Interviewer: The target is large ribosomal subunit protein eL33y from Arabidopsis thaliana.

Target sequence: MVKGRQGERVRLYVRGTILGYKRSKSNQYPNTSLVQIEGVNTQEEVNWYKGKRMAYIYKAKTKKNGSHYRCIWGKVTRPHGNSGVVRAKFTSNLPPKSMGSRVRVFMYPSNI

Starting binder sequence: DSQLLRYLIQFMDYMSEGDEAGFEVLADEARRYIRDVEERGIVLAYYEQEIIDFIEELIELQEQ

Predicted structure:
């Protein structure tokens, strides 16, 4: 008996991995990063994700009321190359320790 | 369904801003809303269940 299939194929988010900063000799905007979204391997698949938000959740070292978890919002802007890597613009510069770390790439509308 | 997503976005915004007091107030509101949804027997889509799970995860992280 197939049970609970409603909505199982529609996920809130998928996993991504931060690969590195987008570097440009004429553009010093380190808030643009390269991200590999799980299961995304072609430029066409990247186009589906354009405009989707992602969140980098991390533990900050700030010592103020005990809670240290923060996030940095990002948004998929465009493909990087043809192999499924995305360019994402983040609202703050990602720290260097974020390289190789996971982000949550939301699949629901960025328009909300 | 859009209210749950609005809650999630607001949680993430408070986390982005470092607004712990706002986060806690929102957590109380969201818990009440989720409880009300459950008491009314509303059937949630899979992604709405994931939103609730994520909200609960964020609250748990902030309580550490």
């Amino acid at each position: 008996m197939v049970k609970g299939r409603q909505g199982e194929r529609v996920r809130l988010y998928v996993r991504g991995t931060i690969l590195g900063y987008k570097r440009s000799k004429s553009n010093q905007y380190p808030n643009t990063s390269l991200v590999q979204i799980e299961g995304v391997n072609t430029q066409e698949e990247v186009n589906w994700y354009k405009g989707k938000r992602m969140a980098y959740i991390y533990k900050a070292k700030t010592k103020k009321n005990g809670s240290h978890y923060r996030c940095i919002w990002g948004k998929v802007t465009r493909p990087h190359g043809n192999s499924g890597v995305v360019r994402a613009k983040f609202t703050s510069n990602l720290p260097p320790k974020s390289m190789g770390s996971r982000v949550r790439v939301f699949m629901y509308p960025s328009n909300i | 369904d859009s209210q749950l997503l609005r809650y999630l976005i607001q949680f993430m915004d408070y986390m982005s801003e470092g607004d712990e007091a706002g986060f806690e107030v929102l957590a109380d509101e969201a818990r009440r809303y989720i409880r009300d949804v459950e008491e009314r027997g509303i059937v949630l889509a899979y992604y709405e269940q994931e939103i609730i799970d994520f909200i609960e995860e964020l609250i748990e992280l902030q309580e550490q």

Designer: Every structure and outcome here reflects how a prediction model sees the interface, rather than a laboratory measurement.

Interviewer: What does the binder mutation E20T do?

Designer: It is predicted to be neutral. Glutamate hydrogen-bonds to target N65; threonine rests against that residue and bonds to its backbone. One polar contact seems to substitute for another, and the starting design remains the running best.

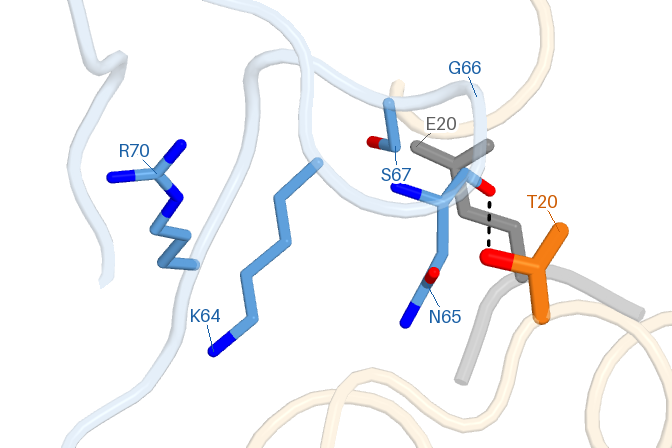
E20T with target K64, N65, G66, S67 and R70; close-ups show the old side chain gray, the new orange and target residues blue. Here and below, any dashes link polar atoms that lie close in one sampled model; the text counts only contacts that most of the models share.

Interviewer: And L8V, in helix 1?

Designer: No change is expected. Leucine lies against target L12, whereas the shorter valine only grazes target F106. New contacts elsewhere, including a salt bridge from binder E20 to target R70, may compensate. Leucine stays.

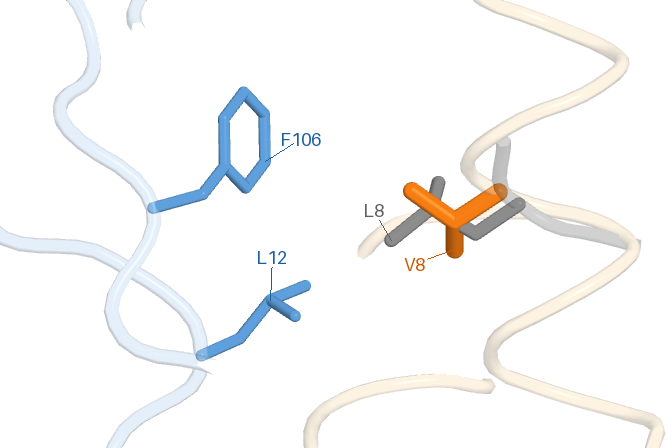
L8V with target L12 and F106.

Interviewer: What about L5V, in the same helix?

Designer: That is a predicted loss, so it is dropped. L5 has no consistent target contact, and the valine variant cannot be placed reliably, so contacts don't explain it. Valine's lower helix propensity might contribute.

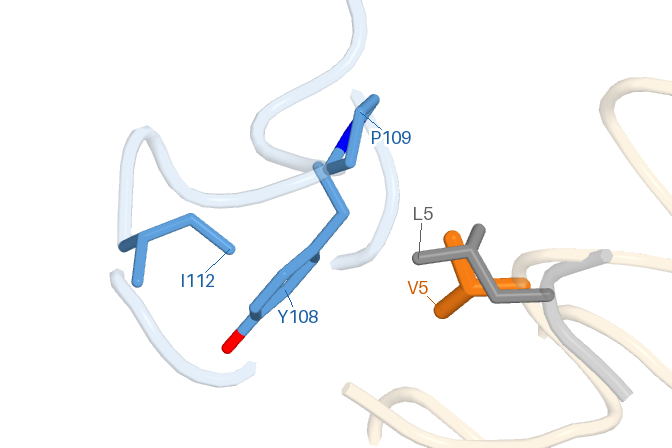
L5V with target Y108, P109 and I112.

Interviewer: How do I9M, D13N and F54V fare together?

Designer: The combination is computed to be favorable and becomes the running best. In helix 1, M9 brushes target R53 and W73 as isoleucine does, and also Y108. N13 keeps the hydrogen bond to W73 without aspartate's charge. In helix 3, V54 trades phenylalanine's packing against target L12, I57, R104 and F106 for glancing contacts. No single mutation can take the credit.

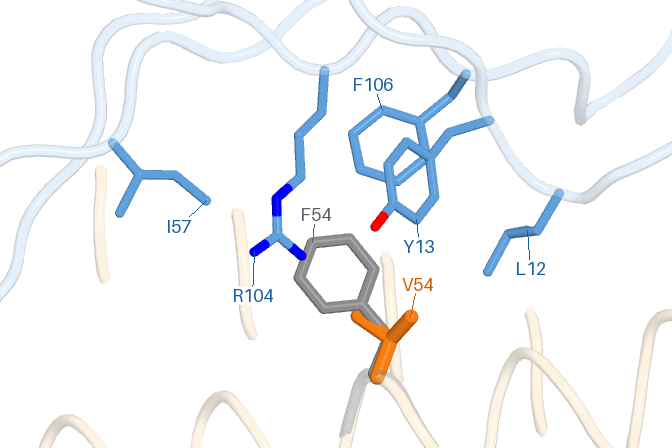
F54V with target L12, Y13, I57, R104 and F106.

Interviewer: What happens with L61T, in helix 3?

Designer: The predicted effect is neutral. Leucine leans on target Y69, and its backbone hydrogen-bonds to target S67; threonine holds no lasting contact. The binder shifts, and its M15 gains contacts with target I57, R70 and C71, perhaps offsetting the loss. L61 is retained.

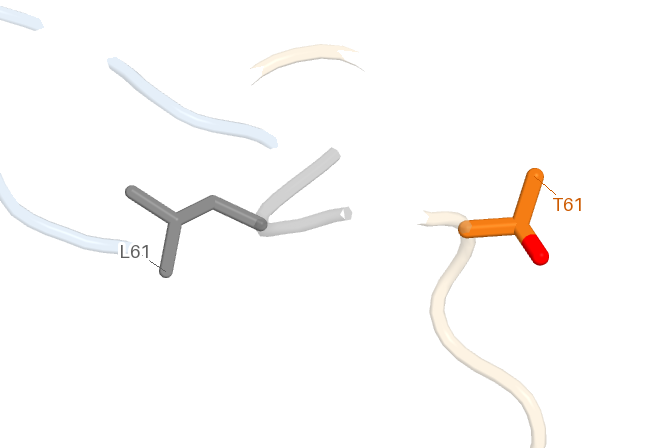
L61T, with the old binder overlaid on the new pose.

Interviewer: And Q64Y, at the binder's tail?

Designer: It is expected neither to help nor to hurt, and is set aside. Q64 makes a backbone-to-backbone hydrogen bond with target S67, which tyrosine merely skims. The ring apparently finds no useful surface.

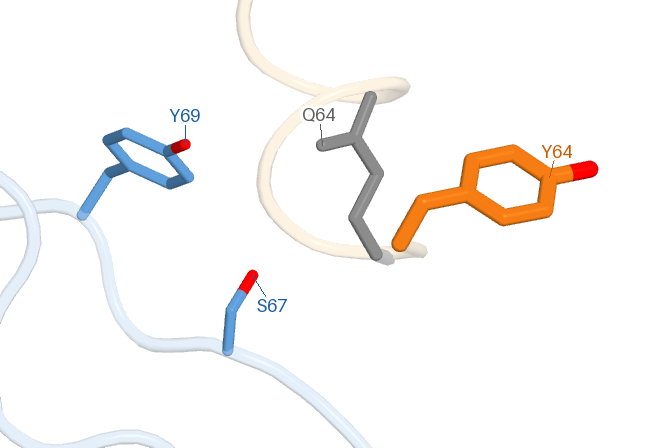
Q64Y with target S67 and Y69.

Interviewer: What does E50Y do in helix 3?

Designer: It brings a large predicted loss, so E50 stays. Glutamate lies along target R11 and L12 and hydrogen-bonds to the latter's backbone. With tyrosine, no dependable binding arrangement emerges. A bulky ring probably cannot reproduce that close polar fit.

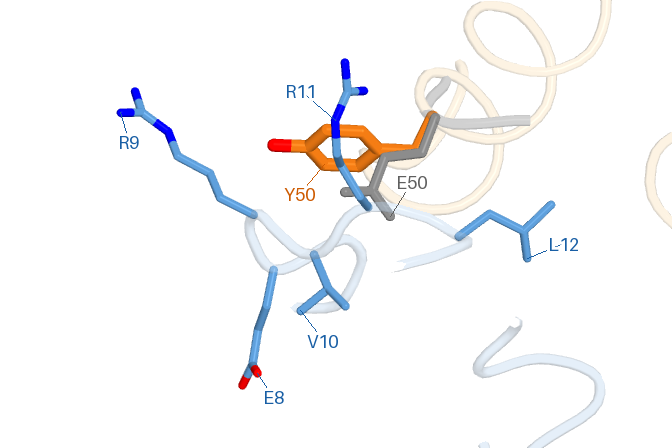
E50Y with target E8, R9, V10, R11 and L12, the old binder overlaid on the new pose.

Interviewer: How about E20D, in helix 2?

Designer: This step is expected to help, and gives the new running best. E20 here only brushes target N65 and H68. Aspartate nestles against H68, hydrogen-bonds to it and forms a salt bridge with target R70. The shorter side chain seems to position the same charge better.

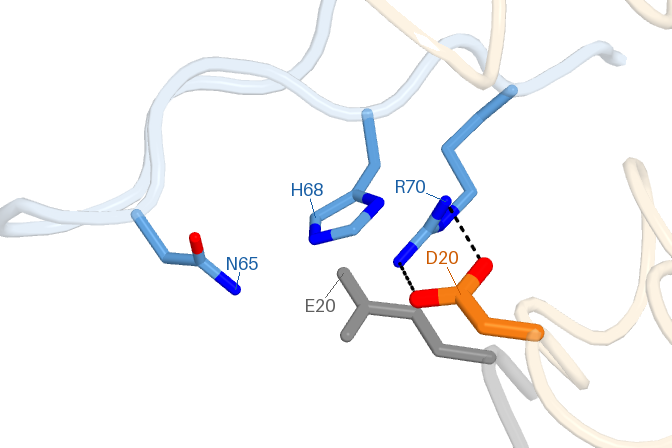
E20D with target N65, H68 and R70.

Interviewer: And M12L, back in helix 1?

Designer: It is predicted to be beneficial and is carried forward. Methionine covers I57, C71, W73 and F106 on the target's strands. Leucine keeps all but I57, while binder S16 settles against C71. The less flexible leucine may suit this hydrophobic patch better.

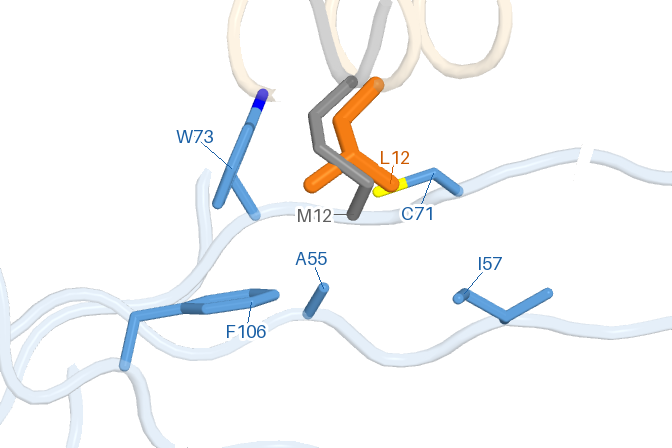
M12L with target A55, I57, C71, W73 and F106.

Interviewer: What comes of combining L12Y, D19H and D20T?

Designer: Together they are computed to be unfavorable, and none is kept. Tyrosine retains target W73 and F106, exchanges C71 for A55 and I57, and hydrogen-bonds to R104. Binder loop position 19 has no stable target partner either way, and T20 loses aspartate's now faint contact with target R70. Crowding or lost negative charge could be responsible, but the mutations cannot be separated.

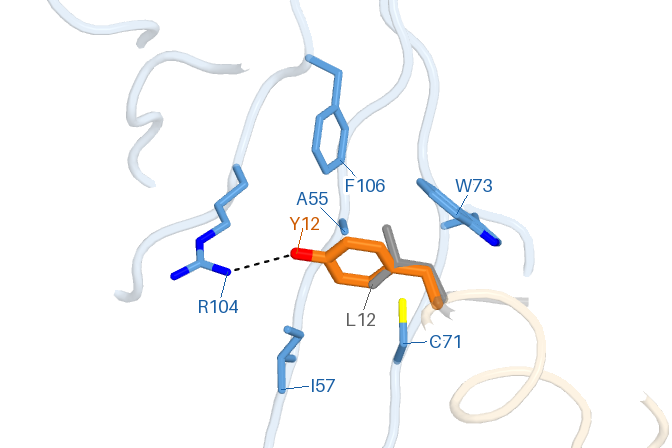
L12Y with target A55, I57, C71, W73, R104 and F106.

Interviewer: What about Y47M, in helix 3?

Designer: The prediction is essentially unchanged, so tyrosine stays. Both side chains sit against target L12 and Y108, and methionine also reaches V10 and R11. Touching more residues does not necessarily improve a design.

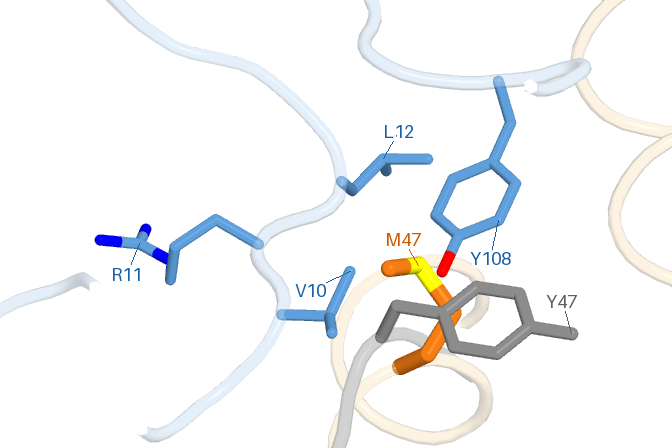
Y47M with target V10, R11, L12 and Y108.

Interviewer: And nearby Q49E?

Designer: It is computed to be neutral and is left out. Neither side chain engages the target consistently, so the added charge presumably lacks a partner.

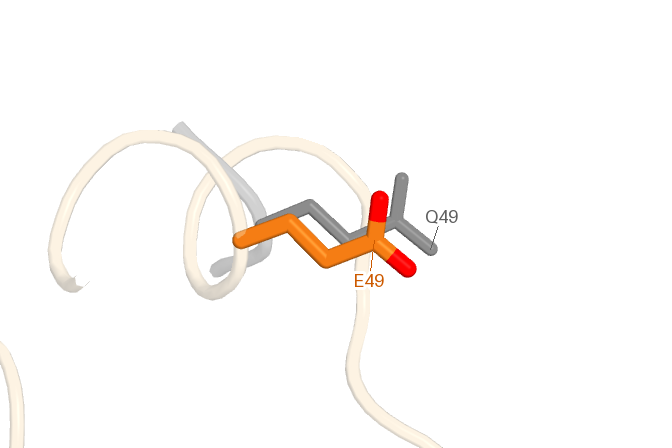
Q49E on the binder.

Interviewer: What does V54F do?

Designer: Restoring phenylalanine yields no predicted gain or loss. Valine now contacts target L12; the ring instead meets I57, R104 and F106, while binder M9 loses target W73. The contacts may balance, which cautions against crediting valine for the earlier combined gain. V54 remains.

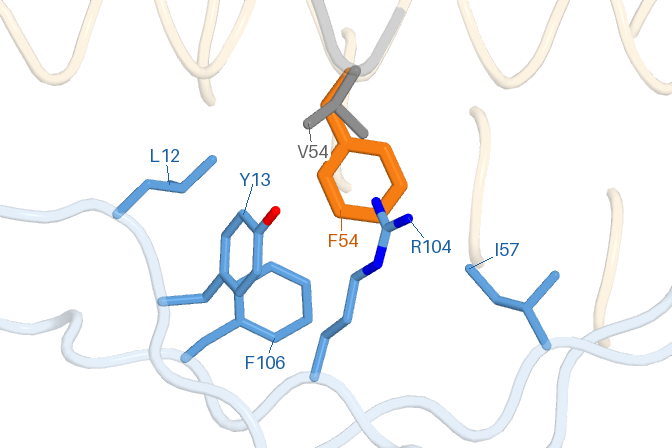
V54F with target L12, Y13, I57, R104 and F106.

Interviewer: How does I51A fare, also in helix 3?

Designer: It is a slight predicted gain, and joins the running best. Isoleucine presses against target L12, which alanine hardly reaches. The contacts don't explain the improvement, though less bulk might let neighbors settle.

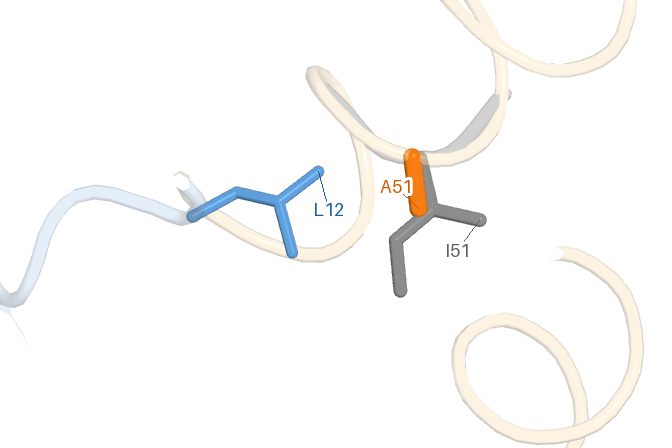
I51A with target L12.

Interviewer: And D1P, at the binder's start?

Designer: No real difference is expected, so D1 stays. Aspartate has no persistent target contact, and proline only grazes target S110, suggesting this position contributes little.

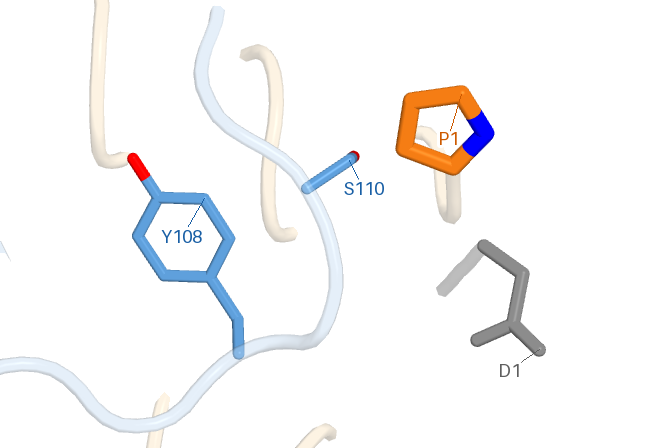
D1P with target Y108 and S110.

Interviewer: What happens with E50Q?

Designer: It is predicted to be neutral and is not adopted. Glutamine loses the salt bridge to target R11 but still lies along R11 and L12 and bonds to the L12 backbone. Set beside E50Y, this suggests shape and hydrogen bonding matter more than charge, although new contacts from binder D20 to target G66 and S67 may compensate.

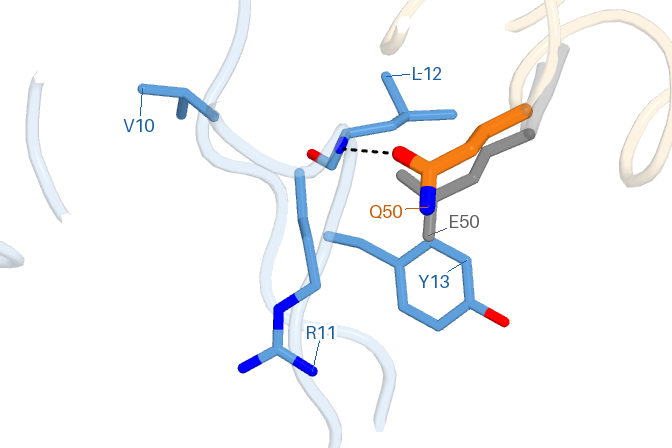
E50Q with target V10, R11, L12 and Y13.

Interviewer: Which design is best overall?

Designer: The one carrying I9M, M12L, D13N, E20D, I51A and F54V. It is computed to be far more favorable than the start, with a confidently predicted interface.

Its sequence: DSQLLRYLMQFLNYMSEGDDAGFEVLADEARRYIRDVEERGIVLAYYEQEAIDVIEELIELQEQ

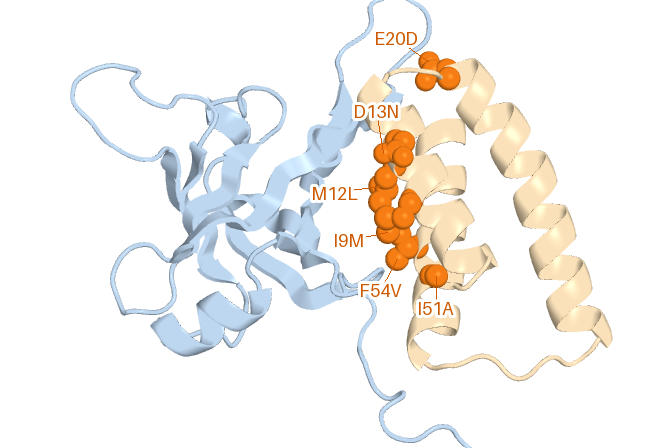
The final complex, with the target pale blue, the binder pale orange and side chains that differ from the start as orange spheres.

Interviewer: So what does this target want from a binder?

Designer: The predictions favor a hydrophobic face on helix 1. In the final model, binder L12 covers target I57, C71, W73 and F106, and leucine is preferred there to methionine. On either side, binder M9 meets target W73, F106 and P109, and binder M15 meets target Y69 and R70. Binder L5 and L8 rest on target Y108 and L12, respectively.

Polar contacts border that face. Binder N13 hydrogen-bonds to target W73, and a short acidic side chain is favored at binder position 20, opposite target R70.

On helix 3, position 50 suits glutamate or glutamine, slender enough to lie along target R11 and able to bond to the backbone of target L12. Binder Y46 and Y47 pack around the same loop, binder E57 pairs with target R104, and binder L61 and Q62 meet target Y69. Small side chains suffice at binder positions 51 and 54.

The predictions argue against valine at binder position 5, against the combination of L12Y, D19H and D20T, and most strongly against tyrosine at position 50.